# Tuning a minibinder against the ribonuclease P protein component

The target was the ribonuclease P protein component from unclassified Nitrospirota.

Target sequence: MKDIWIRSTWEYKKIYREGIKETGKRVIIYADQHEGEQSRFGIAVTRRIGKAVVRNRIKRVLREIIRKNLNHFQGGFNTAVVARVKIISSSFQEIENELLDLLKKSLGPKDP

Starting binder sequence: MTEKEAEKLFPIYEMEGDPEDEIKLYEEMLKSRGFSEKEVKRRVKKFRKRLEFIYSVIRKAAEE

The predicted pose of the binder on its target:
Amino acid sequence: MKDIWIRSTWEYKKIYREGIKETGKRVIIYADQHEGEQSRFGIAVTRRIGKAVVRNRIKRVLREIIRKNLNHFQGGFNTAVVARVKIISSSFQEIENELLDLLKKSLGPKDP
Amino acid sequence: MTEKEAEKLFPIYEMEGDPEDEIKLYEEMLKSRGFSEKEVKRRVKKFRKRLEFIYSVIRKAAEE
Repeated sequence: MKDIWIRSTWEYKKIYREGIKETGKRVIIYADQHEGEQSRFGIAVTRRIGKAVVRNRIKRVLREIIRKNLNHFQGGFNTAVVARVKIISSSFQEIENELLDLLKKSLGPKDP
Repeated sequence: MTEKEAEKLFPIYEMEGDPEDEIKLYEEMLKSRGFSEKEVKRRVKKFRKRLEFIYSVIRKAAEE
């Protein structure tokens, strides 16, 4: 139960305002670099995605993907993950592949 | 206690709720911590503006 999750609106506002947006079919991510050592993550699943059961499934899937892949992330990024409607009809693997690809664009190689 | 410090006591891990519900809980937290009515109103107003911005981004992203 490590504290890898963004907790405050102040942090979210900064990420959404200043972060680099990467858009996928199933998720959008906003990534903001900071001086800290630990990358942290936020998940947004609005009511437009579906009913509570569906939203809880999507949150669980996204949390699992993030936790399983923490060691692949460079330190110093705060990332917000926003679910898009297409995620509802997507398999776990489709969501995982897309999220990891987007995270690699944002958290991986710095601009050459 | 600063606004940043106060928000650490009111964690928002996942943005799924109705912003009015979150604002109400934040207000109740501030009152329970003994902030004056004036300071509660001021902080709630700022918190509301932050949430409105955040949710506008999230809703737009979800609809695209």

All structures and binding effects described here were computed, not measured.

## The binder's loop and third helix

The first step applied M15→R/D18→N/I58→F/A62→D to the starting binder, the initial template. In its loop, M15 lay against target Y12 and A44 and paired its backbone with target I43 and V45, while D18 touched target R47. In its third helix, I58 met target Y16, A44, T46 and V82, and A62 only grazed the target. The set was predicted to be deleterious, and no reliable complex emerged. Added charge or bulk at largely nonpolar sites may have been responsible.

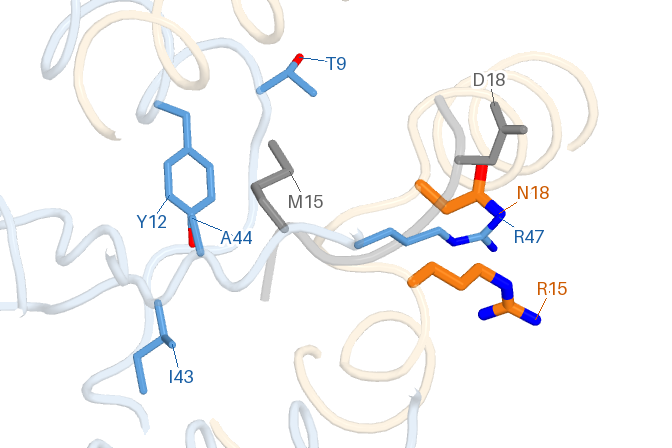
M15→R/D18→N overlaid on the earlier pose near target Y12, A44 and R47, with old side chains gray, new ones orange and target residues blue. Only one of the repeated predictions is pictured each time, with dashes for its possible hydrogen bonds; the text counts only contacts that most of the models share.

Next came I12→L/E14→G/E16→S/F53→W. I12 shared a backbone hydrogen bond with target R7, E14 and E16 formed salt bridges to target R63 and R55/K59 respectively, and F53 touched target K13 and R17. Predicted binding was improved, and this variant became the template. L12 rested against target R7 and S8, the S16 backbone bonded to target R55, and the larger W53 ring also reached target Y16. These gains may have outweighed the lost salt bridges.

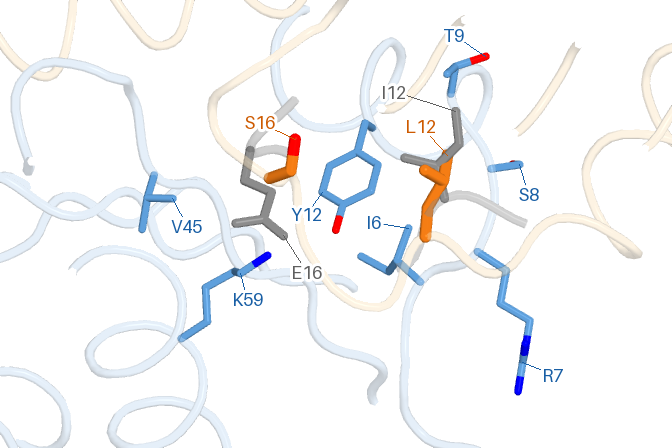
I12→L/E16→S with target R7, S8, Y12, V45 and K59.

M15→Y/I54→H replaced the methionine beside target Y12 and A44 and an isoleucine touching target T9, K13 and Y16. The pair was predicted to be neutral and was not kept. Y15 retained target Y12 and paired its backbone with target I43 and V45, while H54 met target Y12 and Y16. The rings apparently traded some contacts for others.

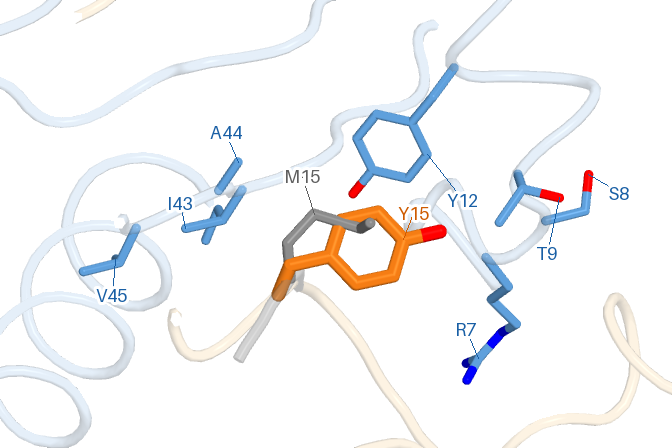
M15→Y with target Y12, I43, A44 and V45.

In Y13→N/E63→D, the outgoing tyrosine lay against target W5 and the glutamate formed a salt bridge with target R48. This step was predicted to strengthen binding and was carried forward. D63 preserved the bridge, while N13 hydrogen-bonded to target R63 and, through its backbone, K59. A small polar residue plausibly suited these basic neighbours.

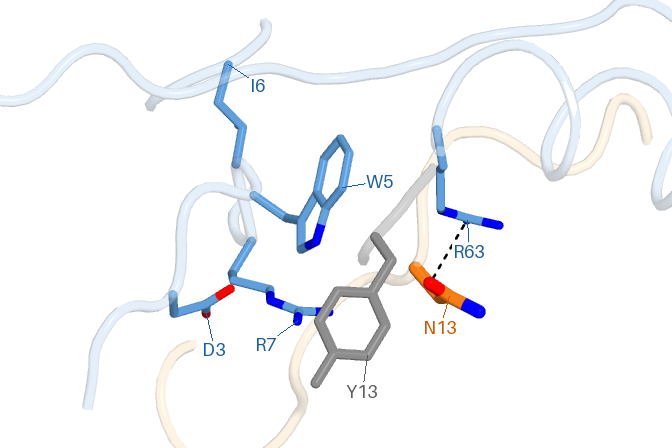
Y13→N with target W5, R7 and R63.

## The binder's C-terminus and the surface around target Y16

Y55→M/E64→W changed a tyrosine that only brushed target V45 and the terminal glutamate, which had a salt bridge to target K21 and a backbone bond to target R84. Predicted binding was reduced. M55 remained marginal and W64 found no stable partner, suggesting that the acidic end had been a useful anchor.

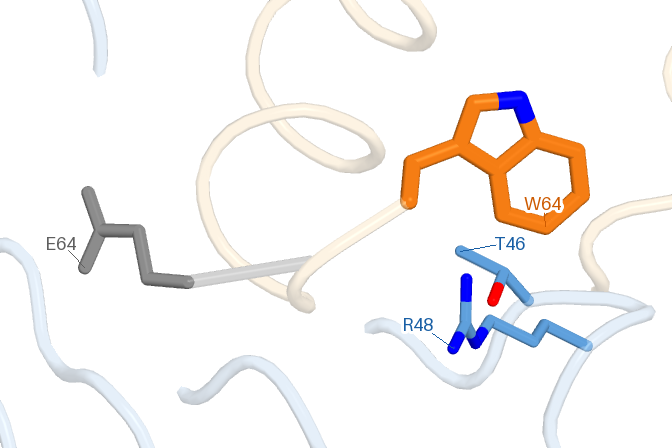
E64→W, with the old binder overlaid on the new pose, near target T46 and R48.

M15→L/I54→L returned to the residues lying against target Y12/A44 and T9/K13/Y16, respectively. The pair was predicted to be strongly beneficial and became the template. L15 kept the methionine's contacts, L54 added target Y12, and binder R50 and I58 regained contact with target T9 and T46. Both leucines now met the same tyrosine, perhaps fitting it more snugly, although neither was tested alone.

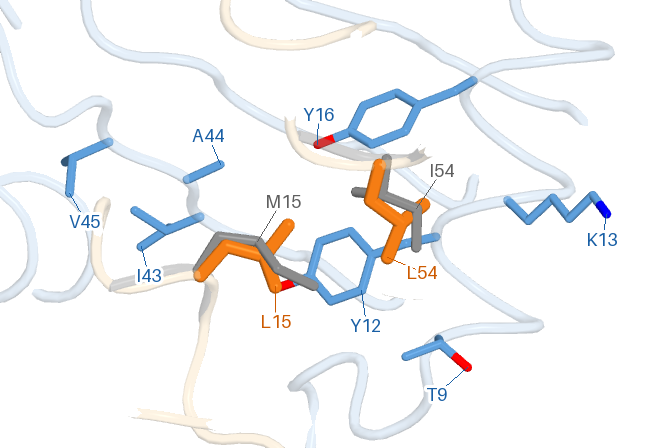
M15→L/I54→L with target T9, Y12, K13, Y16 and A44.

F35→L/I58→V altered one residue with no lasting target contact and another touching target Y16, A44, T46 and V82. The step was predicted to weaken binding. V58 lost target V82, and the backbone bond between binder G17 and target V45 disappeared. Either substitution could have caused these shifts.

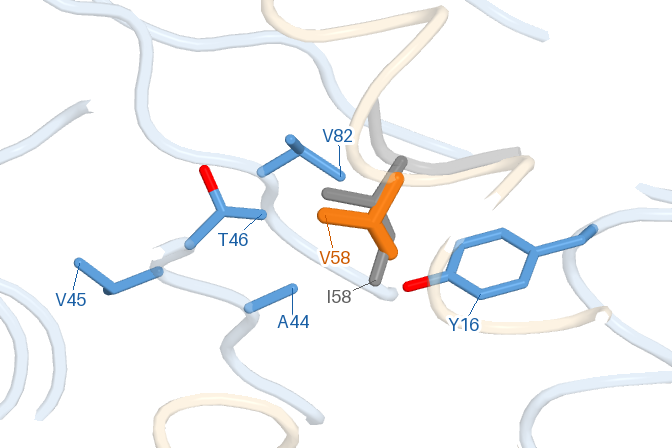
I58→V with target Y16, A44, T46 and V82.

## Around target T9 and W10

E7→K/S16→A/R50→I/L51→M involved two hydrogen-bond partners of target T9: E7 in the binder's first helix and R50 in its third. The S16 backbone bonded to target R55, and L51 hardly reached target T9. Predicted binding was sharply reduced, and the binder could not be placed with confidence. Replacing both partners of the threonine was a plausible cause, as was bringing a lysine toward a basic protein.

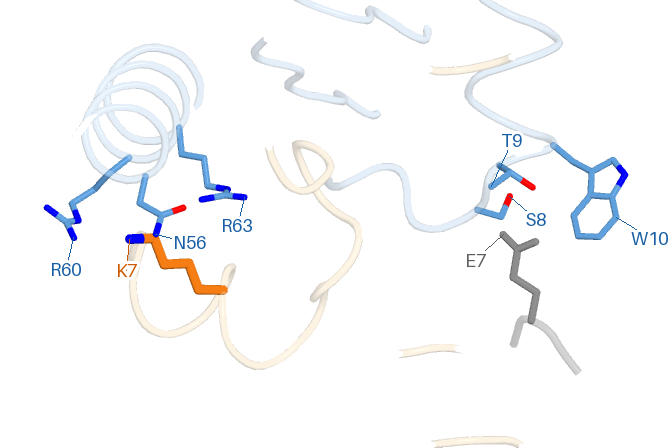
E7→K overlaid on the earlier pose near target S8, T9 and W10.

K4→N/R50→A shortened a lysine lying against target W10 and the arginine that bonded to target T9 and also touched W10. The pair was predicted to be strongly deleterious. N4 still met the tryptophan, whereas A50 kept only a touch on the threonine. This pointed to the arginine's reach and hydrogen bonding, without isolating them.

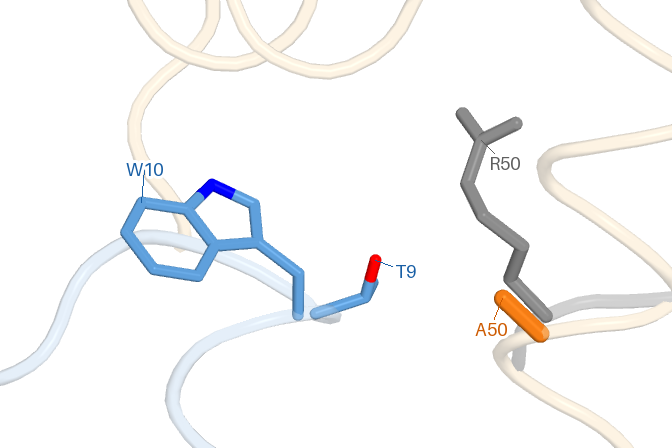
R50→A with target T9 and W10.

## Beside target A44 to R47

D18→E/K38→E/I58→V combined changes to the salt-bridge partner of target R47, a lysine away from the interface, and the isoleucine beside target A44 and V82. Predicted binding was reduced. E18 kept the bridge and V58 retained the isoleucine's partners. Binder R50 lay less closely against target T9, but the contacts offered no clear explanation.

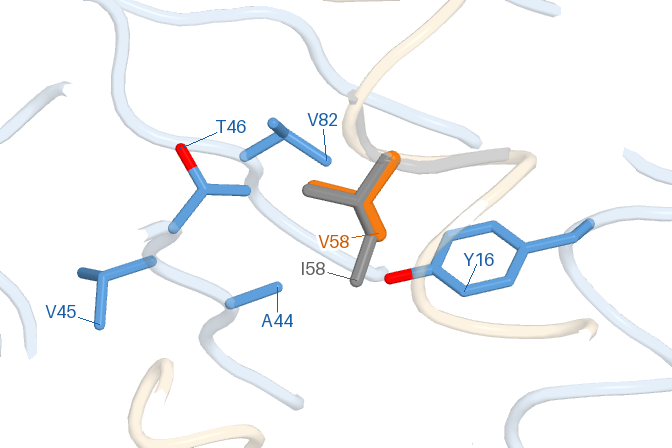
I58→V with target Y16, A44, T46 and V82.

In E3→Y/G17→Q, the glutamate had only skimmed target W10, while the glycine shared a backbone hydrogen bond with target V45. The step was predicted to weaken binding greatly and gave no dependable pose. Glycine allows tight approaches and unusual backbone angles, so glutamine may have disrupted the loop, though the tyrosine could also have contributed.

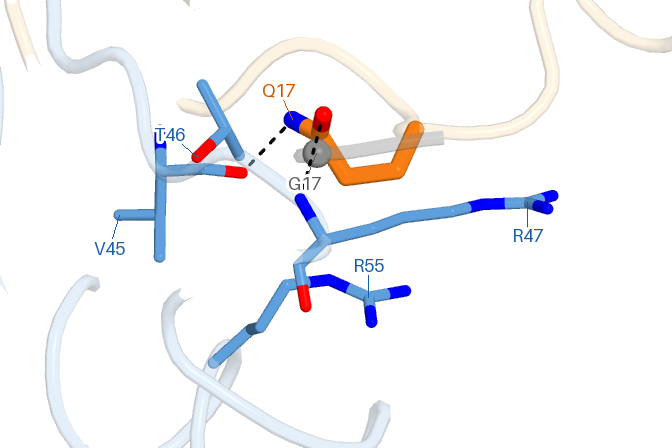
G17→Q with target V45, T46, R47 and R55.

A6→L/R42→K/I58→V changed two residues without persistent target contacts, along with the isoleucine facing target Y16, A44, T46 and V82. This combination was predicted to be beneficial and became the template. V58 kept those partners, binder N13 gained a hydrogen bond to target R7, and binder A61 reached target Y30. Because valine had also appeared in less favorable variants, L6 or K42 may have helped indirectly, perhaps by adjusting the binder's fold.

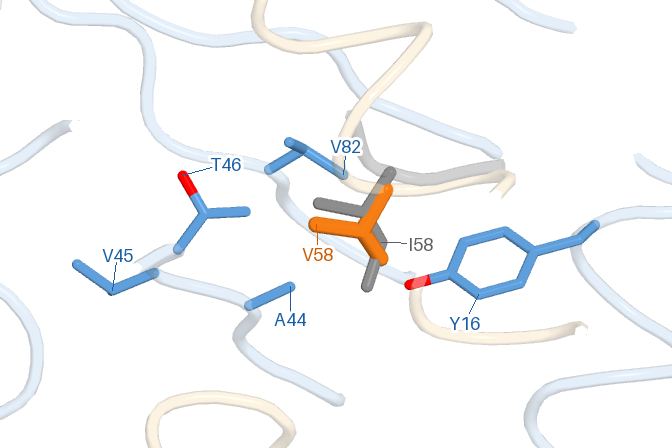
I58→V beside target Y16, A44, T46 and V82.

D18→E/R43→Y replaced the aspartate bridging to target R47 and an arginine that did not engage the target. Predicted binding was reduced. Y43 also stayed clear, and E18 touched target R47 without forming the salt bridge. The extra methylene may have positioned the charge less well.

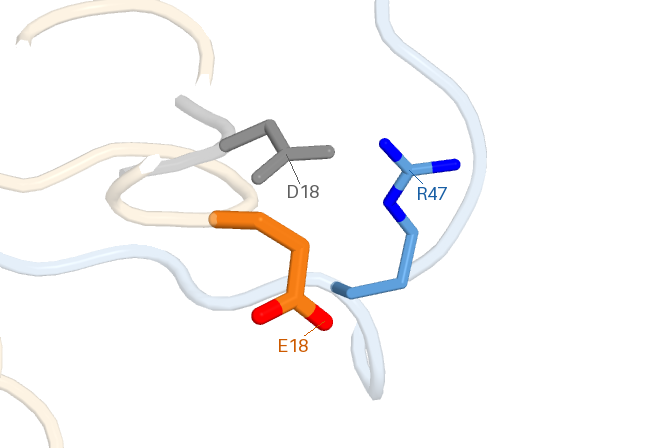
D18→E with target R47.

D18→E/L54→I changed that same aspartate and the leucine against target T9, Y12, K13 and Y16. The pair was predicted to be deleterious. I54 kept the leucine's partners, but E18 again lost the bridge, although binder D21 formed one with target R47. Every variant carrying E18 had fared worse than its template, which suggested a preference for aspartate, though other substitutions always accompanied it.

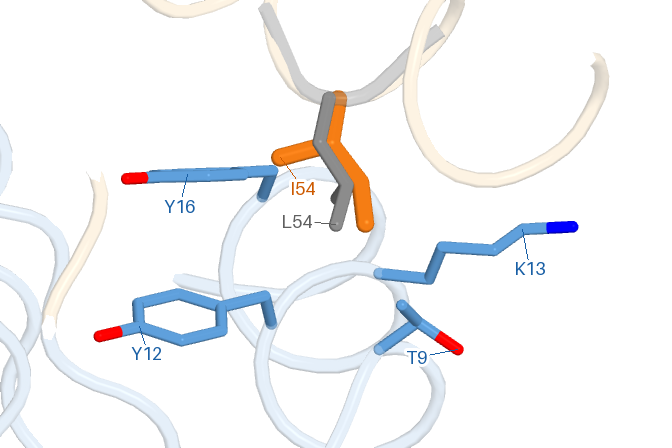
L54→I with target T9, Y12, K13 and Y16.

## Along target R7 to Y12

K4→Q/E7→R replaced the lysine against target W10 and the glutamate bonded to the side chain and backbone of target T9. Predicted binding was greatly reduced, with no trustworthy arrangement of the complex. As with lysine earlier, a positive residue at binder position 7 probably could not replace a carboxylate that accepted hydrogen bonds.

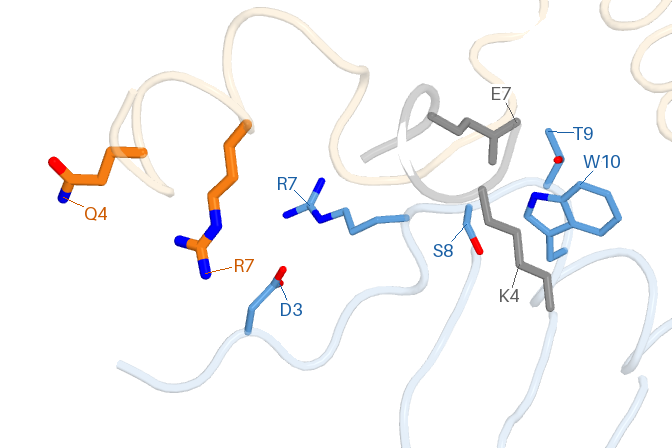
K4→Q/E7→R overlaid on the earlier pose near target R7, S8, T9 and W10.

L12→G/L15→T removed two loop leucines. L12 had covered target R7, S8, T9 and Y12, and L15 target Y12, Y16 and A44, both also making backbone bonds. The step was predicted to weaken binding severely. G12 held no stable contact, T15 touched only target R63, and the backbone pairing vanished. The large nonpolar side chains had probably held the loop in register.

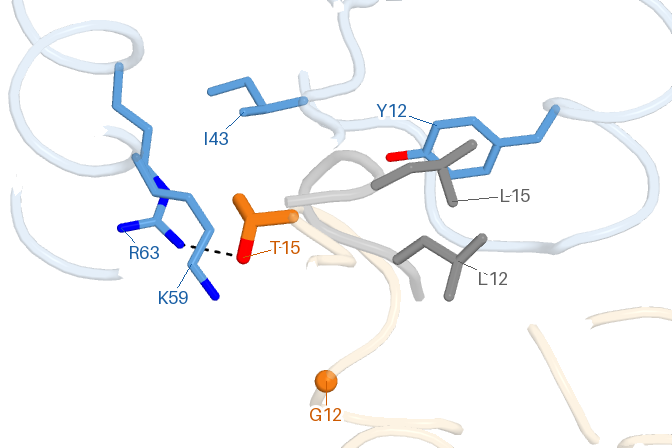
L12→G/L15→T, with the old binder overlaid on the new pose, near target Y12, I43, K59 and R63.

## What this target wants

The best design was the template produced by A6→L/R42→K/I58→V, which also carried I12→L/Y13→N/E14→G/M15→L/E16→S/F53→W/I54→L/E63→D. Its predicted binding was greatly improved over the start, with a confidently modelled interface.

Final binder sequence: MTEKELEKLFPLNGLSGDPEDEIKLYEEMLKSRGFSEKEVKKRVKKFRKRLEWLYSVVRKAADE

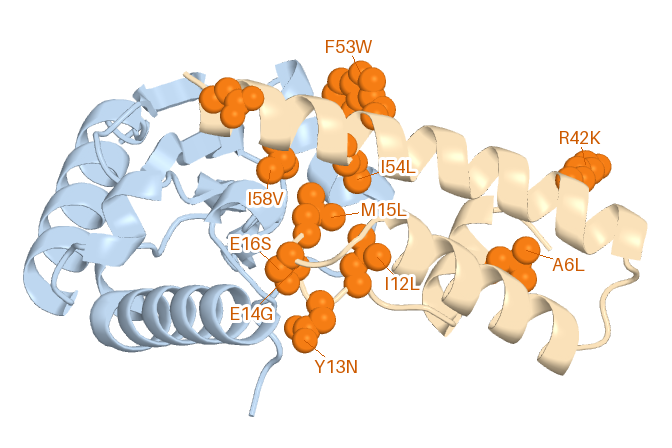
The whole final complex, with the target pale blue, the binder pale orange and side chains differing from the start as orange spheres.

The predictions favored a nonpolar centre, with binder leucines at 12, 15 and 54 around target Y12, a large aromatic at 53 near target Y16, and isoleucine or valine at 58. They also favored a loop whose backbone paired with target R7, I43 and V45, with small polar residues at binder positions 13 and 16 and glycine retained at 17. Around this centre, binder E7 and R50 hydrogen-bonded to target T9, while binder D18, D63 and E64 matched target R47, R48 and K21.

Since substitutions always came in groups, these preferences remained inferences. The predictions argued against binders with a positive charge at 7 or 15, a lost arginine at 50, small residues at 12 and 15, a side chain at 17, a longer acid at 18, or a bulky aromatic in place of the terminal glutamate.